The target is acylphosphatase from Alphaproteobacteria.

Target sequence: MGERTAVRVCITGRVQGVSYRAWVASQAKSRDLHGWVRNRQDSSVEALFVGSRDDVDKMIAACHNGPTLAAVDTVTAEPAKGLTAARFDIKPTV

Starting minibinder: DRVMELKKEVIELMKQLTPEDRKFIFKKHSHVFELYIESIGNEEDKAEILAYMIQILKEFIAKKNQ

Structure prediction before any mutation:
Amino acid sequence: MGERTAVRVCITGRVQGVSYRAWVASQAKSRDLHGWVRNRQDSSVEALFVGSRDDVDKMIAACHNGPTLAAVDTVTAEPAKGLTAARFDIKPTV
Amino acid sequence: DRVMELKKEVIELMKQLTPEDRKFIFKKHSHVFELYIESIGNEEDKAEILAYMIQILKEFIAKKNQ
Repeated sequence: MGERTAVRVCITGRVQGVSYRAWVASQAKSRDLHGWVRNRQDSSVEALFVGSRDDVDKMIAACHNGPTLAAVDTVTAEPAKGLTAARFDIKPTV
Repeated sequence: DRVMELKKEVIELMKQLTPEDRKFIFKKHSHVFELYIESIGNEEDKAEILAYMIQILKEFIAKKNQ
């Protein structure tokens, strides 16, 4: 009961330079999710969300919106395995 | 430096708010401020979070002045 789910997400669109990472981190923390978010050099944003299935699903749905200046094209999610500390981090660009 | 410029802009925007507005912003967006505190020691993260605070503040001021 209360099993942990880990999902890796790739977000495309106008999602860099619009505070998308800070928005993601704030939303994830408000939902008690752990993981991380980062920019990629191909202009996408990548994230790992770890938490309850319900909270992770709601977070993925929210990623389609983003902050006001973002224009999200796609949000793709896949099951992930990952160890993460009990926190949500913004990671360096890769 | 970029973090100093962003901090200055946050302060100037906060000065345009009443004490009640600042309390409302802090309560509604508490996780953004928490992220900022957690980012101490990492300049890139601080810059990203401060930029988001500025967006929040500008939107609040614009909506209030309608």

All structures and binding outcomes here are computed predictions, not measurements.

## Candidate 1

Where do the binder mutations Glu48Asp and Ala51Gly belong: stronger binding, weaker binding or no change?

Result: Stronger, as predicted against the starting design, so this becomes the running best. Both sit in helix 3. Asp48 keeps glutamate's salt bridge to target Arg21 and hydrogen bond to Ala22's backbone, and adds bonds to Ser19. Position 51 only grazes Ser19 either way. The shorter acid may fit more snugly, but the mutations are not tested separately.

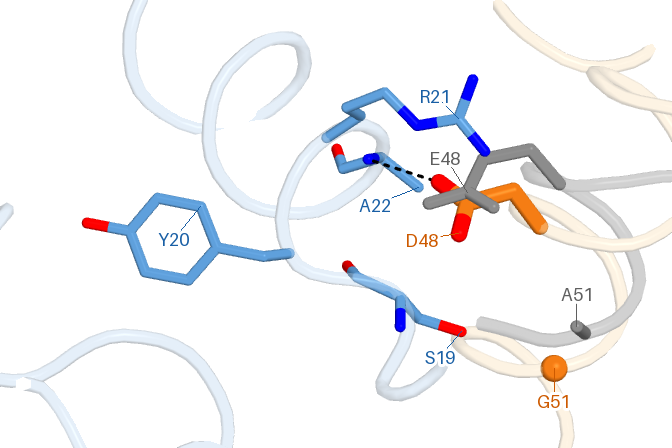
Glu48Asp and Ala51Gly beside target Ser19, Tyr20, Arg21 and Ala22, with old side chains gray, new ones orange and target residues blue. Each close-up shows one of several predicted models, with close polar atoms joined by dashes; some don't hold up in repeat predictions, and the text doesn't count them.

## Candidate 2

True or false: Glu34Lys weakens binding.

Result: True, in the model. Glu34, in helix 2, forms a salt bridge with target Lys29. Lysine makes no lasting contact and probably repels that like charge.

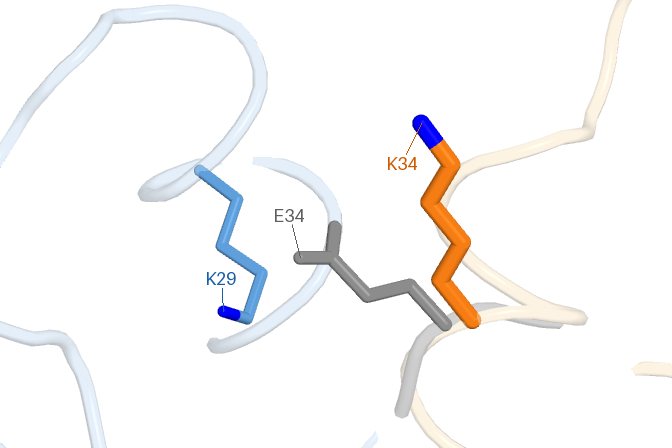
Glu34Lys beside target Lys29.

## Candidate 3

Does binding go down after Val32Thr?

Result: No, predicted binding goes up, and the mutation is kept. Valine in helix 2 hardly reaches target Ser26. Threonine is similar in size, but its hydroxyl can hydrogen-bond to that serine, and the new bond likely explains the gain.

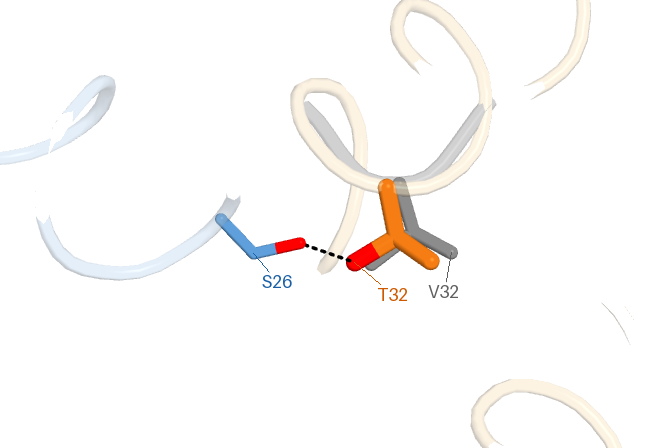
Val32Thr beside target Ser26.

## Candidate 4

Stronger, weaker or unchanged: where does Glu44Lys with Glu59Ile fall?

Result: Much weaker by prediction, with no reliable placement on the target. In the running best, these helix 3 glutamates form a salt bridge with target Arg21 and a hydrogen bond with Thr68, respectively. Neither replacement can make the same bond, so either could be responsible.

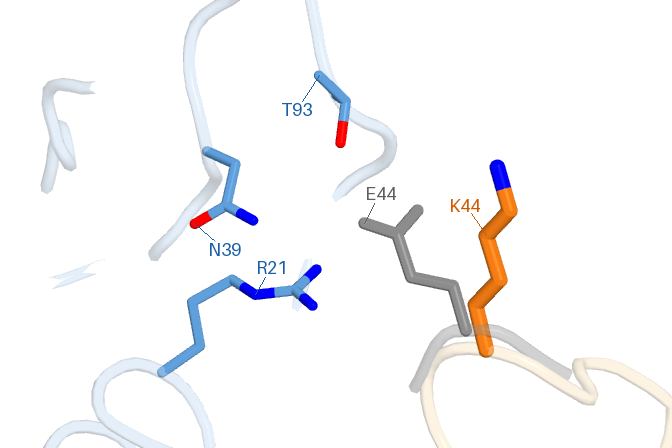
Glu44Lys with target Arg21, Asn39 and Thr93.

## Candidate 5

True or false: Asp48Gly with Gly51Val makes a weaker binder.

Result: True, the predicted loss is large, and the model cannot settle on a complex. Glycine removes the acid that engages target Ser19, Arg21 and Ala22. Valine may also crowd Ser19.

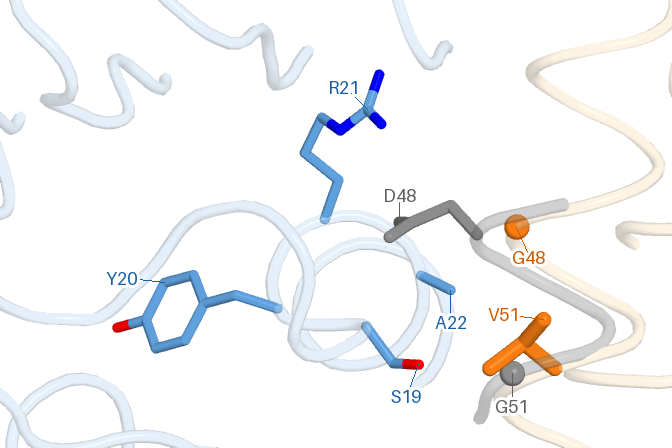
Asp48Gly and Gly51Val beside target Ser19, Tyr20, Arg21 and Ala22.

## Candidate 6

Does His31Thr lower binding?

Result: Yes, predicted binding falls sharply, leaving no trustworthy bound structure. His31, in helix 2, rests against target Lys29 and Ser30. Threonine may be too short to cover that stretch of the target's helix.

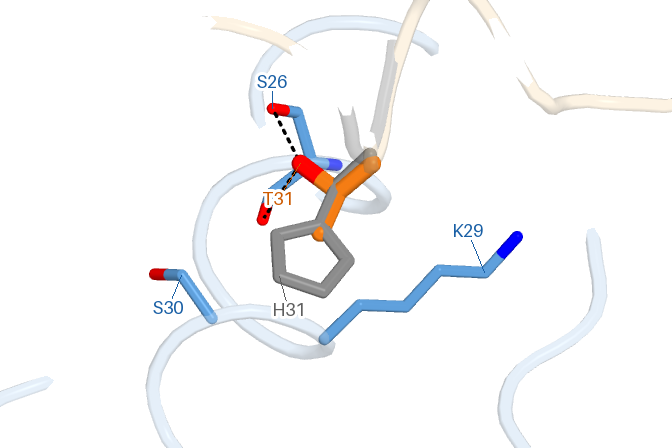
His31Thr beside target Ser26, Lys29 and Ser30.

## Candidate 7

Which bin takes Glu44Val with Asp48Gln: stronger, weaker or no change?

Result: Far weaker, the model says, and the binder's placement is uncertain. Both original acids pair with target Arg21, and both replacements are neutral. Losing those salt bridges together is a plausible cause.

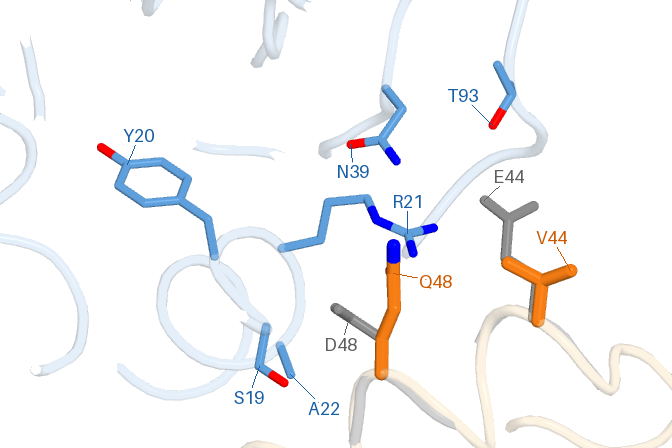
Asp48Gln and Glu44Val, laid onto the earlier pose, with target Ser19, Tyr20, Arg21, Ala22, Asn39 and Thr93.

## Candidate 8

True or false: Asp45Asn weakens binding.

Result: False. Predicted binding is much stronger, giving a new running best. Asp45, in helix 3, pairs with target Arg21 and leans on Ile90, in a strand. Asparagine gives up the salt bridge, keeps the packing and hydrogen-bonds to Ile90's backbone. Its amide can donate a hydrogen bond, which a charged aspartate cannot, and that may be the advantage. Binder Glu38 also gains a salt bridge to target Arg87, while Asp48 loses its bond to Ser19's backbone.

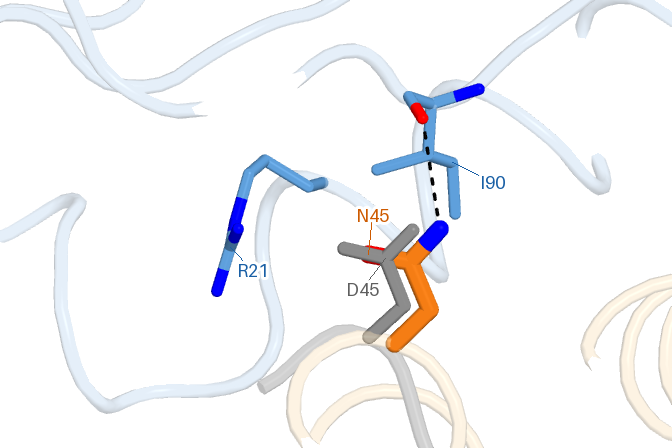
Asp45Asn beside target Arg21 and Ile90.

## Candidate 9

After Glu20Lys, does binding drop?

Result: Yes, it is predicted to drop. Neither residue at this helix 2 position holds a contact with the target. Elsewhere, binder Glu38 loses target Arg87, and Asp48 loses contacts with Ser19 while Tyr52 gains one. The contacts do not explain how the mutation causes this.

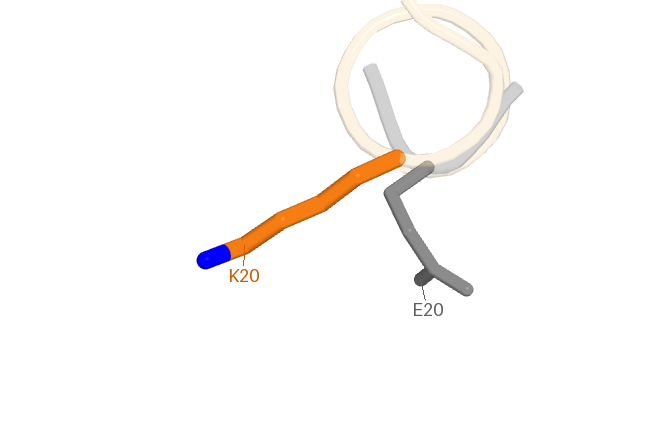
Glu20Lys, with no target residue close enough to draw.

## Candidate 10

Is Glu38Asp with Asn45Leu a gain, a loss or neither?

Result: A large predicted loss, with no dependable bound arrangement. Glu38, in helix 2, bridges target Lys29 and Arg87, which a shorter acid may struggle to reach. Leucine's side chain cannot replace Asn45's hydrogen bond to target Ile90. Their shares of the loss are unknown.

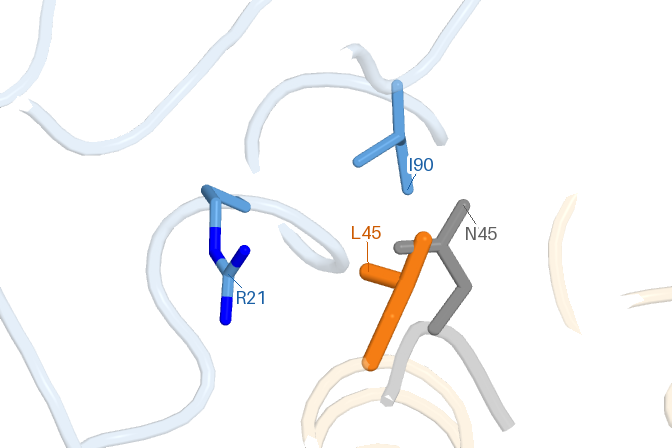
Asn45Leu beside target Arg21 and Ile90.

## Candidate 11

True or false: Glu44Lys on its own weakens binding.

Result: True, and by a wide margin in the model. The salt bridge to target Arg21 disappears, and lysine finds no stable partner. The contacts elsewhere shift as in candidate 9. Placing a positive charge near the arginine probably hurts, and could have sufficed to spoil candidate 4.

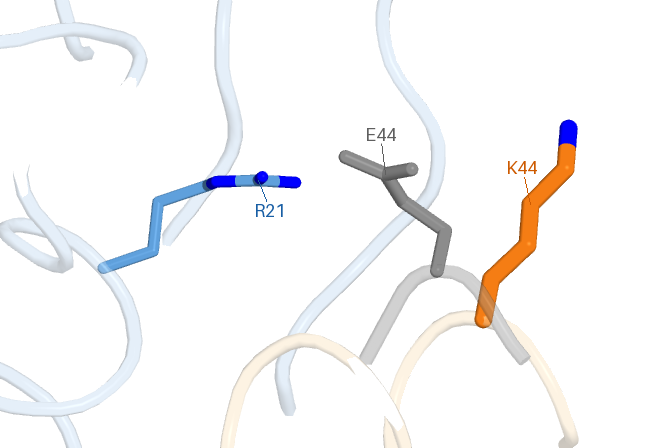
Glu44Lys beside target Arg21.

## Candidate 12

Does binding decline with Glu38Ser and Glu59Asp?

Result: No, predicted binding stays about level, and the running best stands. Ser38 loses the salt bridges to target Lys29 and Arg87. Asp59 keeps the hydrogen bond to Thr68, in a target loop, and also nestles against it. Either those bridges matter little or the added packing offsets their loss.

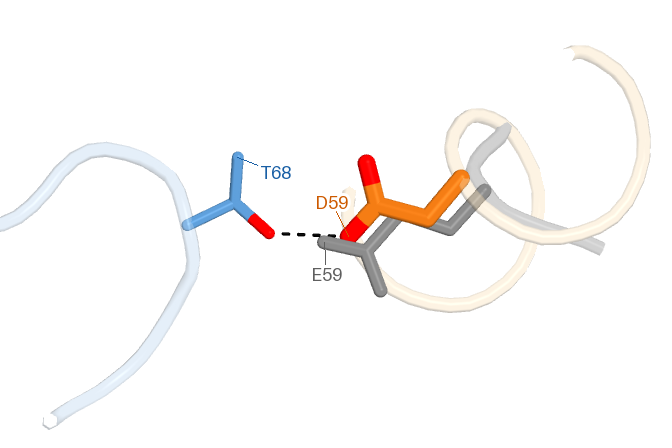
Glu59Asp beside target Thr68.

## Candidate 13

How does Glu38Val with Tyr52Met sort: stronger, weaker or the same?

Result: Much weaker in the prediction, which yields no convincing complex. Valine cannot form Glu38's salt bridges, although candidate 12 manages without them. Tyr52, in helix 3, lies against target Ala22, Trp23 and Pro67. Flexible methionine may fit there poorly, or valine may unsettle helix 2.

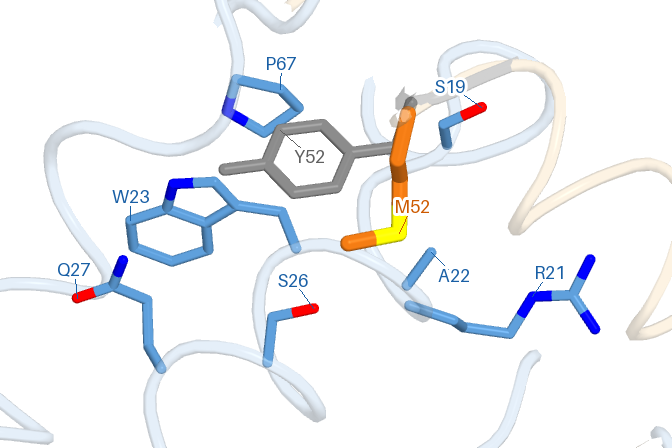
Tyr52Met, laid onto the earlier pose, with target Ser19, Arg21, Ala22, Trp23, Ser26, Gln27 and Pro67.

## Candidate 14

True or false: His31Leu gives a weaker binder.

Result: True by prediction, though the loss is milder than with threonine. Leucine touches target Lys29 and Ser30 just as histidine does, so the contacts leave the drop unexplained. Histidine's flat, polar ring may suit this polar patch better than either substitute.

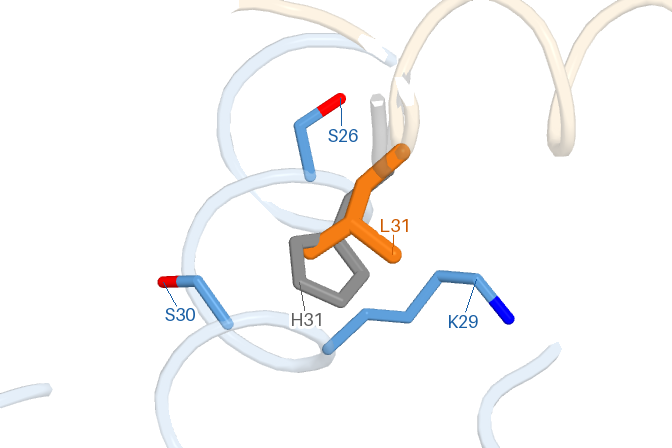
His31Leu beside target Ser26, Lys29 and Ser30.

## Candidate 15

Do Thr32Gln and Asp48Ser bring binding down?

Result: Yes, steeply in the model, which cannot place the binder reliably. Glutamine may be too long to reproduce Thr32's bond to target Ser26, and serine lacks Asp48's charge for Arg21. Every candidate that removes the acid at 48 fares badly, but each carries a second mutation.

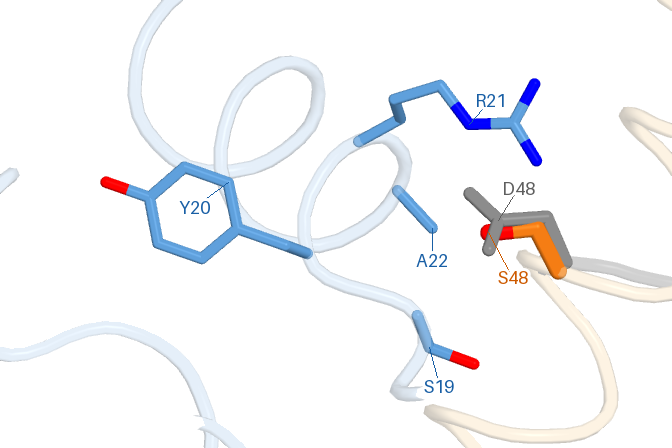
Asp48Ser, laid onto the earlier pose, with target Ser19, Tyr20, Arg21 and Ala22.

## Candidate 16

Stronger, weaker or unchanged: what of Ile40Glu with Tyr52Leu?

Result: Stronger predicted binding, and both mutations join the running best. Position 40, in a binder loop, has no lasting target contact before or after. Leu52 loses target Pro67 but still packs against Ala22 and Trp23, and its backbone still bonds to Ser19. Binder Thr32 adds a backbone hydrogen bond to target Ser26. An aromatic ring at 52 thus appears unnecessary, though either mutation could supply the gain.

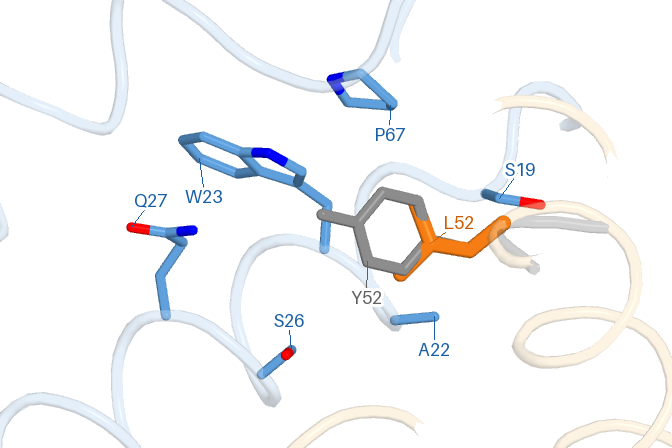
Tyr52Leu with target Ser19, Ala22, Trp23, Ser26, Gln27 and Pro67.

## Candidate 17

True or false: Leu52Pro weakens binding.

Result: True, predicted binding falls heavily, and no credible complex emerges. Proline lacks a backbone NH and tends to kink helices. It probably disrupts both the bond to target Ser19 and leucine's packing on Ala22 and Trp23.

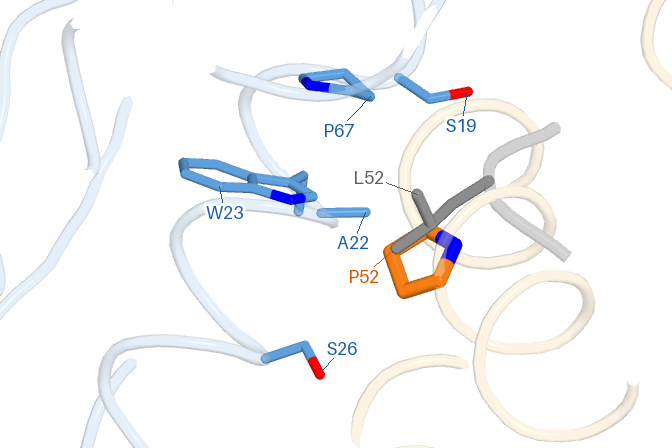
Leu52Pro with target Ser19, Ala22, Trp23, Ser26 and Pro67.

## What the target wants

The best design is candidate 16, which carries Val32Thr, Ile40Glu, Asp45Asn, Glu48Asp, Ala51Gly and Tyr52Leu. It is predicted to bind much more strongly than the start, with a confidently modelled interface.

Final sequence: DRVMELKKEVIELMKQLTPEDRKFIFKKHSHTFELYIESEGNEENKADILGLMIQILKEFIAKKNQ

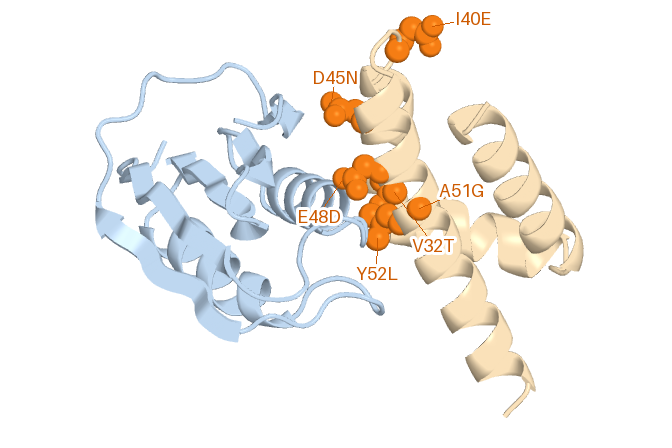
The final complex, with the target pale blue, the binder pale orange and side chains that differ from the start as orange spheres.

On the binder's helix 3, the predictions favor acids at 44 and 48 facing target Arg21, with Asp48 also bonding to Ser19 and Ala22. They favor asparagine at 45 for the backbone of Ile90, and leucine at 52 against Ala22 and Trp23. Glycine at 51 accompanies a gain but is never tested alone. Binder Gln55, never mutated, bonds to the backbone of target Val18, Thr68 and Leu69.

On helix 2, they favor histidine at 31 against target Lys29 and Ser30, a small hydroxyl side chain at 32 for Ser26, and an acid at 34 for Lys29. Binder Leu35, also untested, packs against target Ala22, Ala25 and Lys29. Glu38's salt bridges appear more negotiable.

The predictions argue against lysine opposite the target's Arg21 or Lys29, and even at binder position 20, away from the interface. They also disfavor threonine or leucine at 31, proline at 52 and, less certainly, removing the acid at 48.